Substitutions in a minibinder against a CHY-type domain protein

The starting design is a 63-residue minibinder that lays two helices against a CHY-type domain-containing protein from Gulosibacter sp. 10.

Target sequence, possibly one domain of the protein: MGAMNERARRPPRVLGPTIDDETRCVHYHGPTDVIAIKFKCCDEYYPCHRCHEEAAGHPARQWPEREALEPAVLCGRCRRELPVLEYMAVSACPGCGARFNERCSLHYPLYFAFGPETIGGEGSGKINE

Starting binder sequence: SLKMRIKFLKYIMRRLFKREYKEIQKLKKSNPKEYKKKLKELKRIERLFKKKIKRLEKELKNQ

Modelled complex:
């Protein structure tokens, strides 16, 4: 189904304890906390890892490196989906300009199996793992 | 830290973009429409990575 007079498709739902219409949640609700993450294990969006941990009823699975172009980040303001790789490269939503929380890079290991040395205290995410 | 974020982004650029370009090339004959779409997207994202790395390196210098 292509683009039509209506929006081309429904925005994805966001699960977990959100507190507003821009996907802020009980755990993270500052001005730039406007994203949700699609979890590999269930293909559902949650505002953060804690939301998934508390509401999903199953463990989270990380996205593998080979899936870095999969649309797995949602802008809570305009509901545009972004590839993980694009999300890492921007500081604001390319669709609407909403500023993203740049400190979210500290949480990448909770969602994505890319291995900078800082994750988990071991640099085990190197090439050839 | 800012230094670690820069190191991470450079690692992603060096490793993942090469792999993604190789994978996209496999589509060139079998699905040219998808090839062109994915190539355009990957080039756009690569430019964004280069821009972000430059910005963060400037911020690190001004730390």
């Amino acid at each position: 189904m292509g683009a039509m007079n209506e929006r081309a498709r429904r925005p994805p739902r966001v699960l977990g304890p959100t507190i507003d219409d821009e996907t802020r949640c009980v755990h993270y609700h500052g001005p730039t906390d406007v994203i949700a993450i699609k979890f590999k294990c269930c293909d559902e969006y949650y505002p953060c890892h804690r939301c998934h941990e508390e509401a999903a009823g199953h463990p989270a699975r990380q996205w593998p490196e080979r899936e870095a172009l999969e649309p797995a980040v949602l802008c809570g303001r305009c509901r545009r989906e972004l590839p993980v790789l694009e999300y890492m490269a921007v500081s604001a939503c390319p669709g609407c300009g909403a500023r993203f929380n740049e400190r979210c890079s500290l949480h990448y290991p909770l969602y994505f199996a890319f291995g900078p040395e800082t994750i988990g205290g071991e640099g085990s995410g190197k090439i050839n793992e | 830290s800012l230094k670690m974020r820069i190191k991470f982004l450079k690692y992603i650029m060096r490793r993942l973009f090469k792999r993604e370009y190789k994978e996209i090339q496999k589509l060139k004959k079998s699905n040219p429409k998808e090839y062109k779409k994915k190539l355009k997207e990957l080039k756009r994202i690569e430019r964004l990575f280069k821009k972000k790395i430059k910005r963060l390196e400037k911020e690190l210098k001004n730390q």

On the binder's first helix, Phe8, Ile12, Leu16 and Phe17 together cover target Leu85, Met88, Tyr108 and Phe114. On the second, Ile45 and Phe49 rest along the target helix running from Leu85 to Ala89. Binder arginines form salt bridges with target Glu65, Glu86 and Glu102.

All structures and binding effects here are computed estimates that experiments would have to confirm. Each variant is made from and compared with the parent, the best design so far.

The first variant, E23K, reverses the charge of Glu23, a first-helix residue with no stable target contact. Predicted binding is unchanged, tentatively, and the parent stays. Lys23 hydrogen bonds to the backbone of target Arg66, but such a bond may gain little over one made to water.

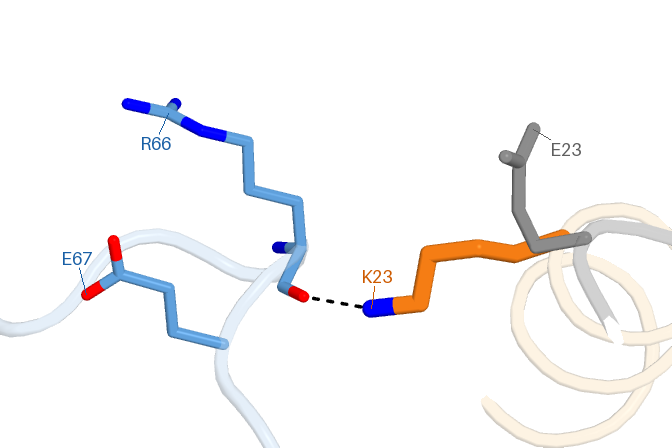
E23K near target Arg66 and Glu67, with the old side chain gray, the new one orange and target residues blue. Only one of the repeated predictions is pictured each time, with dashes for its possible hydrogen bonds; a bond that most other predictions lack is treated as absent in the text.

R44H and I45L alter the second helix, where Arg44 forms a salt bridge with target Glu86 and Ile45 lies against target Leu85 and Glu86. Relative to the parent, the pair seems to leave modelled complex formation unaffected and is not kept. His44 only grazes target Glu86, and Leu45 loses target Leu85. Binder Glu41 also no longer sits near the like charge of target Glu86, which may offset those losses.

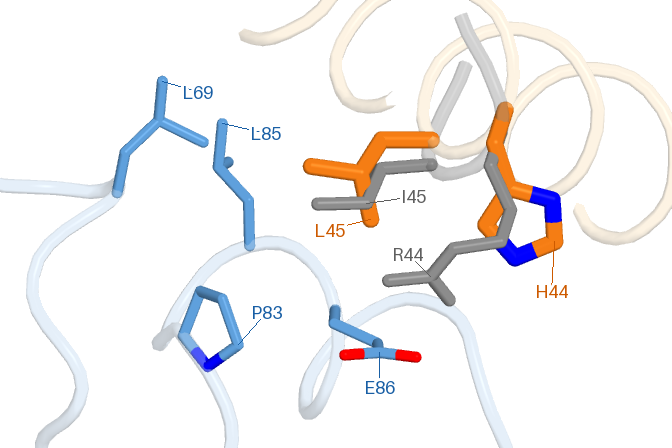
R44H and I45L with target Leu85 and Glu86.

E20Q replaces the acid of first-helix Glu20, which rests on target Leu69, with an amide. According to the structural model, it increases binding, and this variant becomes the parent. Gln20 hydrogen bonds to the backbone of target Glu65, and binder Arg15 settles against that same residue, although Arg55 loses its salt bridge to target Glu102. The amide probably helps because it can donate a hydrogen bond and brings no negative charge near the target's glutamate.

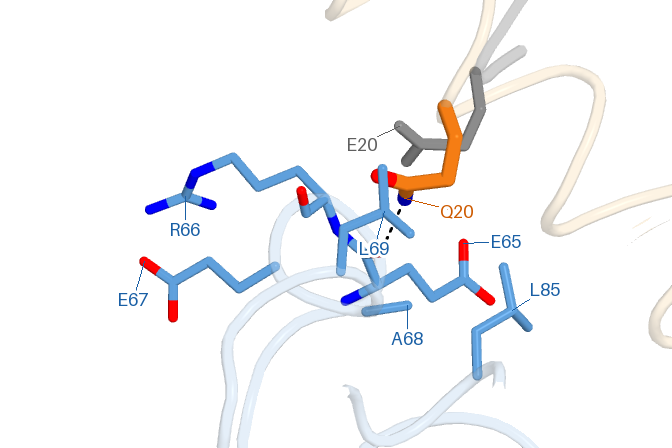
E20Q with target Glu65, Arg66 and Leu69.

F17Y and I45V change two residues that meet target Leu85, with Ile45 also touching target Glu86. Binding after these substitutions is tentatively predicted to fall, so both are dropped. Val45 keeps both contacts, whereas Tyr17 finds no lasting partner. A hydroxyl may be unwelcome on this nonpolar patch, though neither substitution is tested alone.

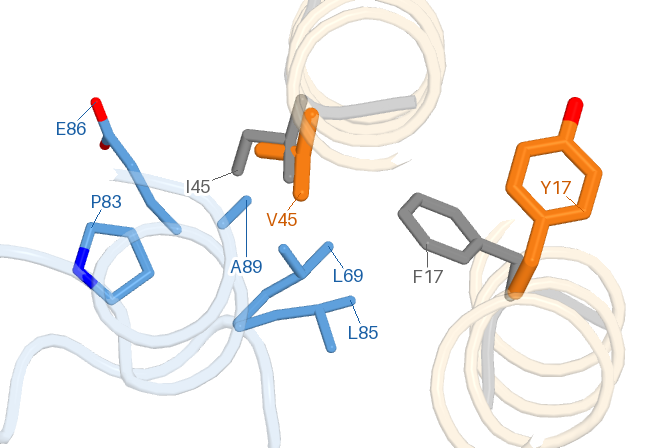
F17Y and I45V with target Leu69, Leu85 and Glu86.

F17M and Q20E replace the ring on target Leu85 and the amide bonded to the backbone of target Glu65. In the model, they seem to disfavor complex formation, and the parent stands. Met17 still meets target Leu85, while Glu20 lies against target Arg66 and Ala68, bonding to the latter's backbone. Binder Lys52 and Arg55 gain contacts too, but the restored negative charge may outweigh them.

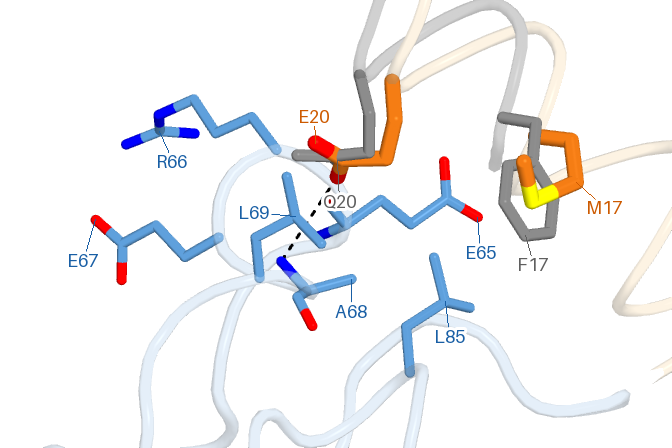
F17M and Q20E with target Glu65, Arg66, Ala68 and Leu85.

M4K and L48T affect Met4, a first-helix residue without a regular partner, and Leu48, which brushes target Glu86, Ala89 and Val90 from the second helix. The structural model has binding decrease, and neither is kept. Lys4 remains unengaged and Thr48 sits on target Ala89, so the contacts do not explain the loss.

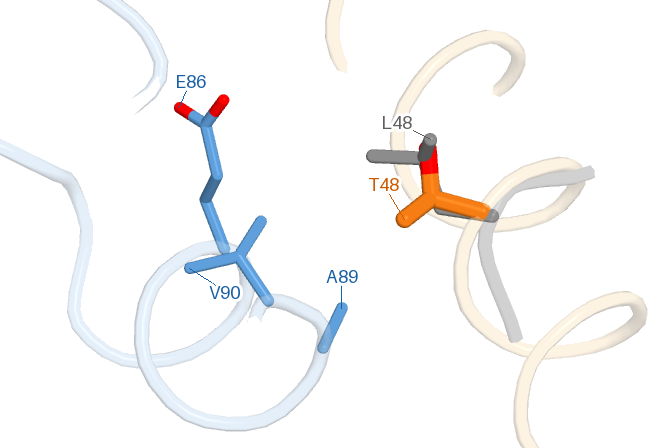
L48T with target Glu86, Ala89 and Val90.

Q20E and R44Y replace the amide bonded to the backbone of target Glu65 and the arginine paired with target Glu86. Predicted binding is greatly reduced, and the variant is discarded. Glu20 rests on target Leu69, Tyr44 only skims target Glu86, and binder Glu23 loses contact with target Arg66. Adding an acid while removing a base plausibly suits this glutamate-bearing surface poorly.

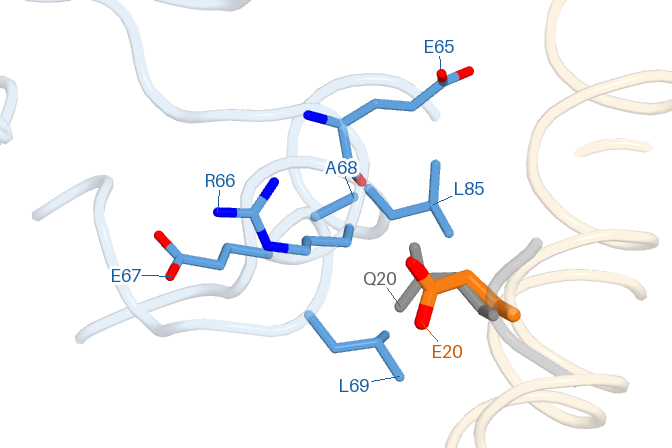
Q20E with target Glu65, Arg66 and Leu69.

Y11R replaces a first-helix ring that, in the parent, lies on target Gly115 and Pro116. Computed complex formation seems unaffected, and the parent stays. Arg11 makes no persistent contact, suggesting that the ring contributes little.

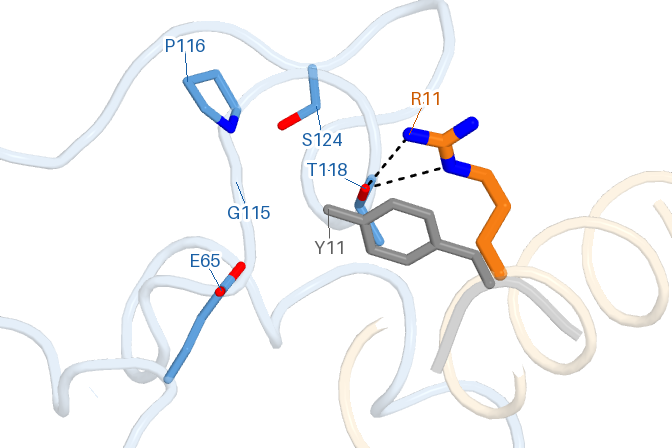
Y11R with target Gly115 and Pro116.

M4A shortens Met4, which has no consistent contact with the target. According to the model, binding is unaffected, and Met4 remains. Ala4 is equally unengaged, as expected for a position outside the working interface.

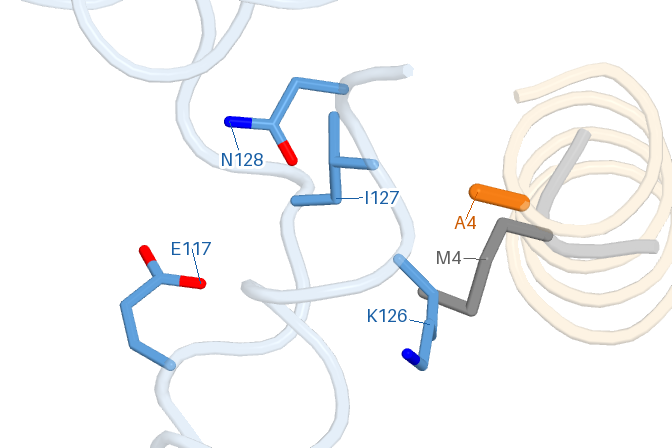
M4A near target Glu117, Lys126 and Ile127.

I12T and E23K change residues that in this parent lie against target Met88 and Arg66, respectively. The tentative prediction is reduced binding, so neither is retained. Thr12 scarcely reaches target Met88, while Lys23 again bonds to the backbone of target Arg66. Since E23K alone makes little difference on the starting design, lost hydrophobic contact at position 12 is the likelier cause, though I12T is not isolated.

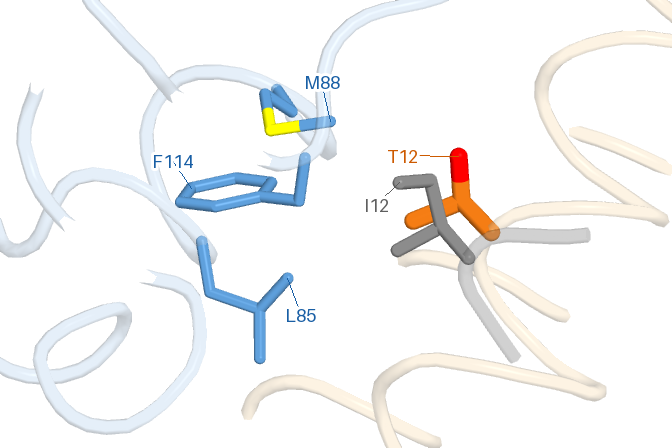
I12T with target Leu85, Met88 and Phe114.

Y11L and L42Y replace the ring on target Gly115 and Pro116 and a second-helix leucine on target Leu69. Relative to the parent, predicted complex formation seems about the same, and the pair is set aside. Leu11 finds target Ile119, and Tyr42 keeps target Leu69. Both sites appear to have room for different shapes.

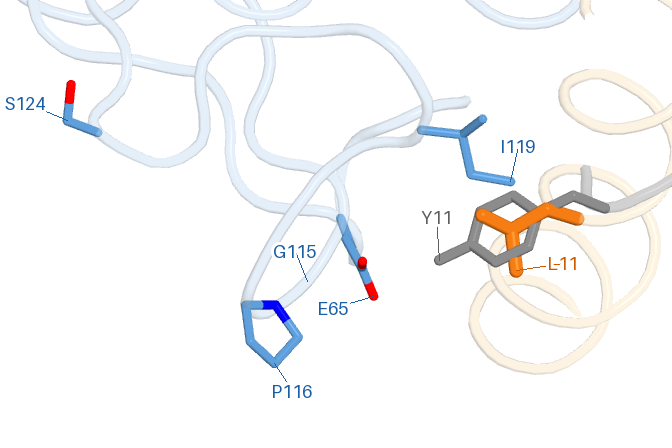
Y11L with target Gly115, Pro116 and Ile119.

F17L and E23Q alter side chains touching target Leu85 and Arg66, respectively. The structural model shows no clear change in binding, so the parent remains. Leu17 only grazes target Leu85, while Gln23 stays on target Arg66 and adds a bond to its backbone. A small loss and a small gain may cancel, or neither may matter much.

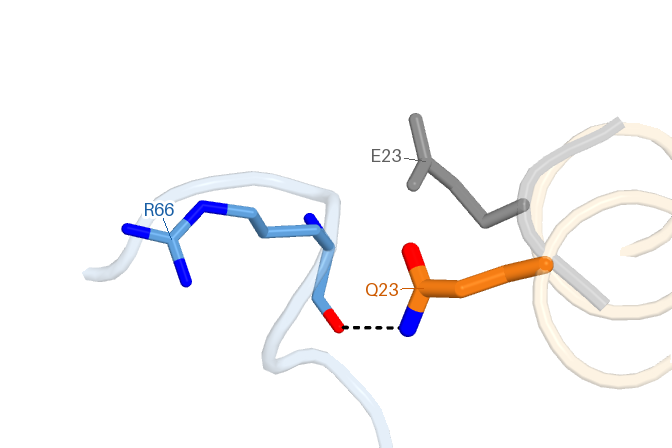
E23Q with target Arg66.

Y11R and Q20E together replace the ring on target Gly115 and Pro116 and the amide bonded to target Glu65. Computed binding is reduced, tentatively, and both are dropped. Arg11 is unengaged, Glu20 only brushes target Arg66 and Leu69, and binder Arg15, Leu16 and Glu23 lose some packing. Because Y11R alone is neutral on this parent, the acid at position 20 is probably responsible.

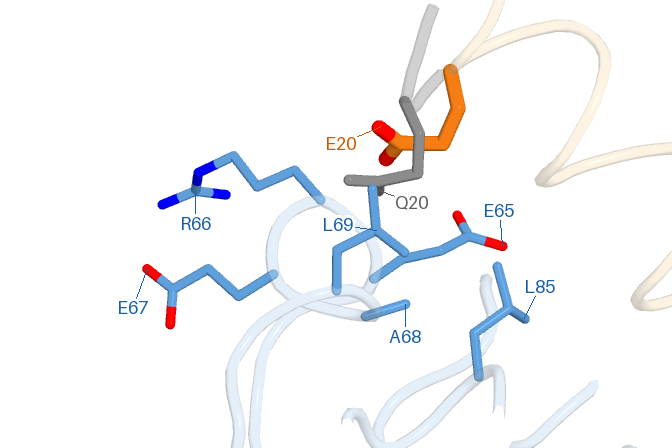
Q20E with target Glu65, Arg66 and Leu69.

F17M and R44Y replace the ring on target Leu85 and the arginine bridging to target Glu86. In the model, the pair seems to favor complex formation, and this variant becomes the parent. Met17 keeps target Leu85, and Tyr44 lightly touches target Glu86 and Pro94. Further along the second helix, Leu48 gains packing on target Ala89, Lys52 gains it on target Val90, and Arg55 hydrogen bonds to target Ser91. That helix may be seating better, though neither substitution can be credited alone. Each appears earlier alongside Q20E, which may have masked its value.

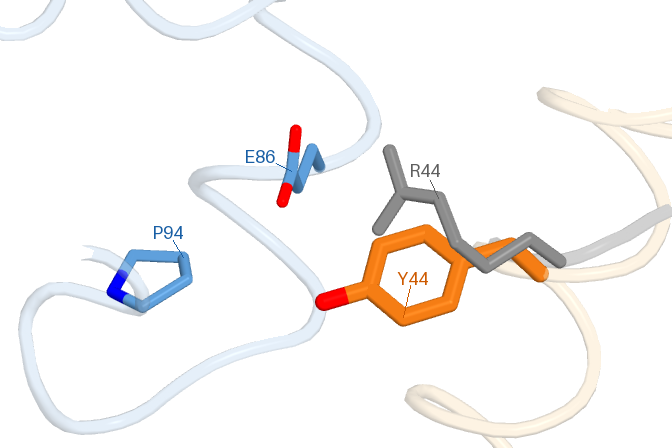
R44Y with target Glu86 and Pro94.

R5H and L16T change the first helix, where Arg5 pairs with target Glu102 and Leu16 contacts target Glu65, Leu85 and Phe114. According to the structural model, they increase binding, and both pass into the new parent. His5 rests on target Ser105, and Thr16 both touches and hydrogen bonds to target Glu65. Phe8 gains contact with target Met88 and Ile12 with target Phe114, while binder Arg19 and Glu23 come off target Arg66. A hydroxyl plausibly suits the neighboring glutamate better than leucine does, but the two substitutions' effects cannot be separated.

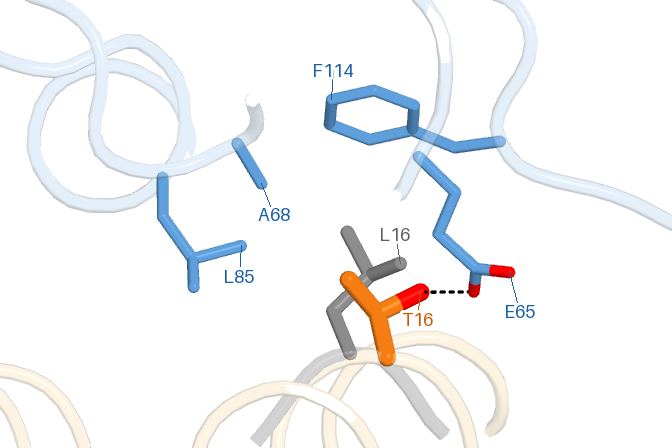
L16T with target Glu65, Leu85 and Phe114.

K33R exchanges a second-helix lysine that has no steady partner on the target. Predicted binding is unchanged, tentatively, and Lys33 stays. Arg33 keeps the charge and is also out of reach, which probably explains the result.

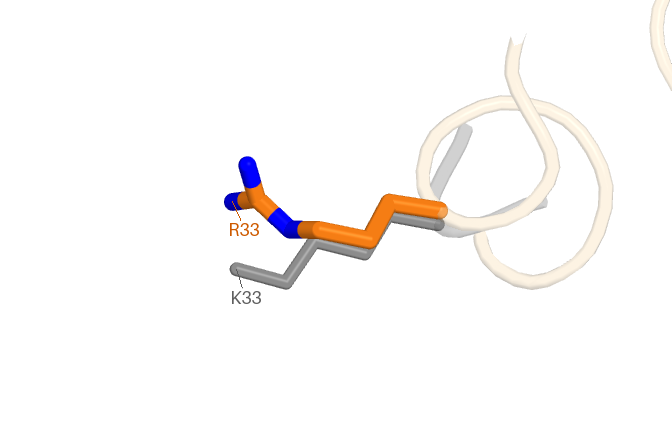
K33R, with no target residue close enough to be drawn.

Y11W enlarges the ring lying on target Gly115 and Pro116. Relative to the parent, it seems to leave modelled complex formation unaffected and is not adopted. Trp11 touches the same residues, so the extra surface apparently adds little.

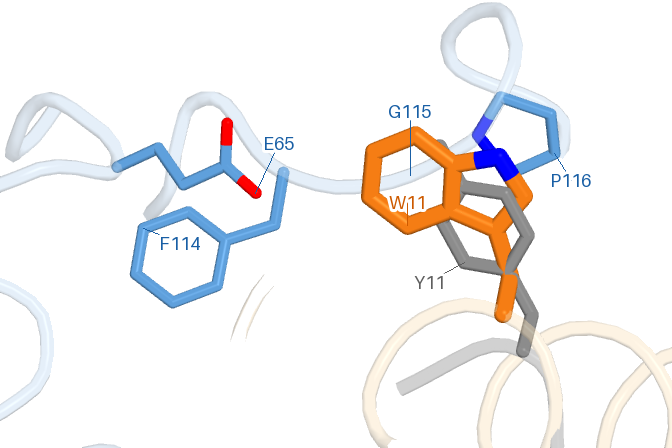
Y11W with target Phe114, Gly115 and Pro116.

Q20D puts a shorter, acidic side chain in place of the glutamine bonded to the backbone of target Glu65. The model predicts decreased binding, and Gln20 stays. Asp20 only skims target Glu65, Arg66, Ala68 and Leu85, and binder Arg55 loses its bond to target Ser91. As with glutamate, the likely problem is a negative charge replacing a hydrogen bond donor.

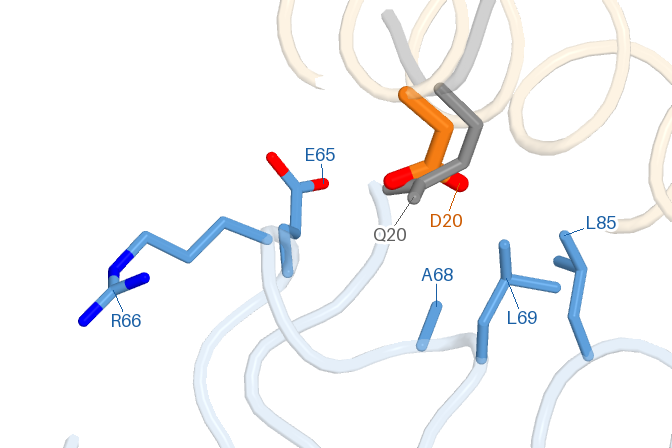
Q20D with target Glu65, Arg66, Ala68 and Leu85.

R55Q replaces an arginine that hydrogen bonds to target Ser91 and, in this parent, forms a salt bridge with target Glu102. Binding is tentatively predicted to be unchanged, and the parent stays. Gln55 hardly reaches target Ser91, but binder Tyr44 gains a hydrogen bond to target Glu86, which may compensate.

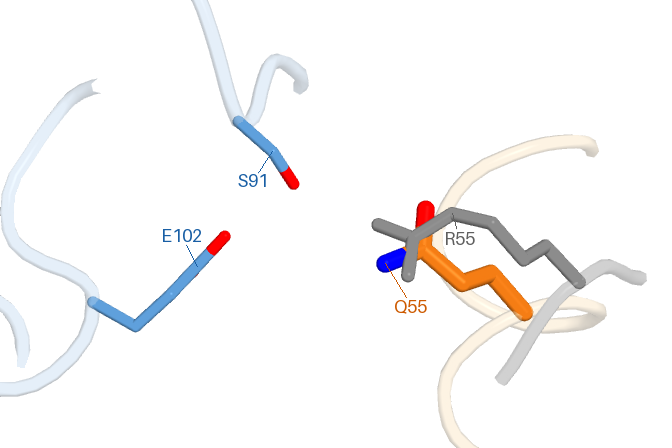
R55Q with target Ser91 and Glu102.

The best design overall carries R5H, L16T, F17M, E20Q and R44Y. It is predicted to bind far better than the starting design, and its interface is modelled with confidence.

Final binder sequence: SLKMHIKFLKYIMRRTMKRQYKEIQKLKKSNPKEYKKKLKELKYIERLFKKKIKRLEKELKNQ

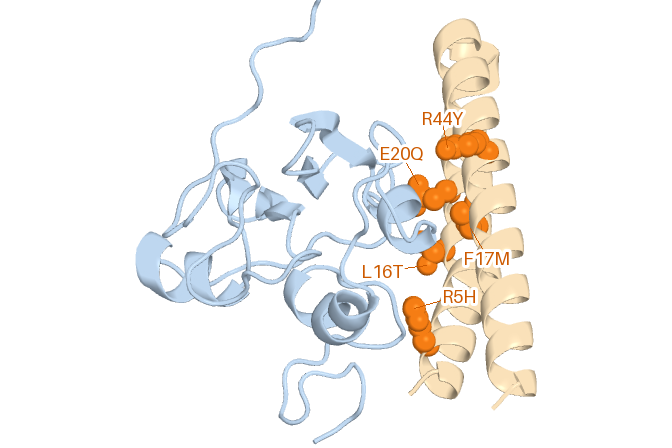
The whole final complex, with the target pale blue, the binder pale orange and side chains that differ from the start as orange spheres.

The predictions favor a binder with a nonpolar center and polar partners around target Glu65. In the center, binder Phe8, Ile12, Met17, Ile45 and Phe49 cover target Leu85, Met88, Ala89, Tyr108 and Phe114. Binder position 17 accommodates methionine, phenylalanine or leucine, whereas paired substitutions that include Tyr17, Thr12 or Thr48 lower predicted binding. Binder Phe8 and Phe49 are never varied, nor is Lys52, which bonds to the backbone of target Met88 and Val90, so their importance rests on modelled contacts alone.

The clearest preference is for glutamine at binder position 20, bonded to the backbone of target Glu65; glutamate and aspartate are best avoided there. Binder Thr16 and Arg19 add a hydrogen bond and a salt bridge to the same target residue. Thr16 is favored together with His5, and Met17 together with Tyr44, so these are best carried as pairs. Binder positions 11, 23, 33, 42 and 55 tolerate the replacements tried without a predicted gain. Above all, the models favor keeping the center hydrophobic and offering target Glu65 hydrogen bond donors in place of negative charge.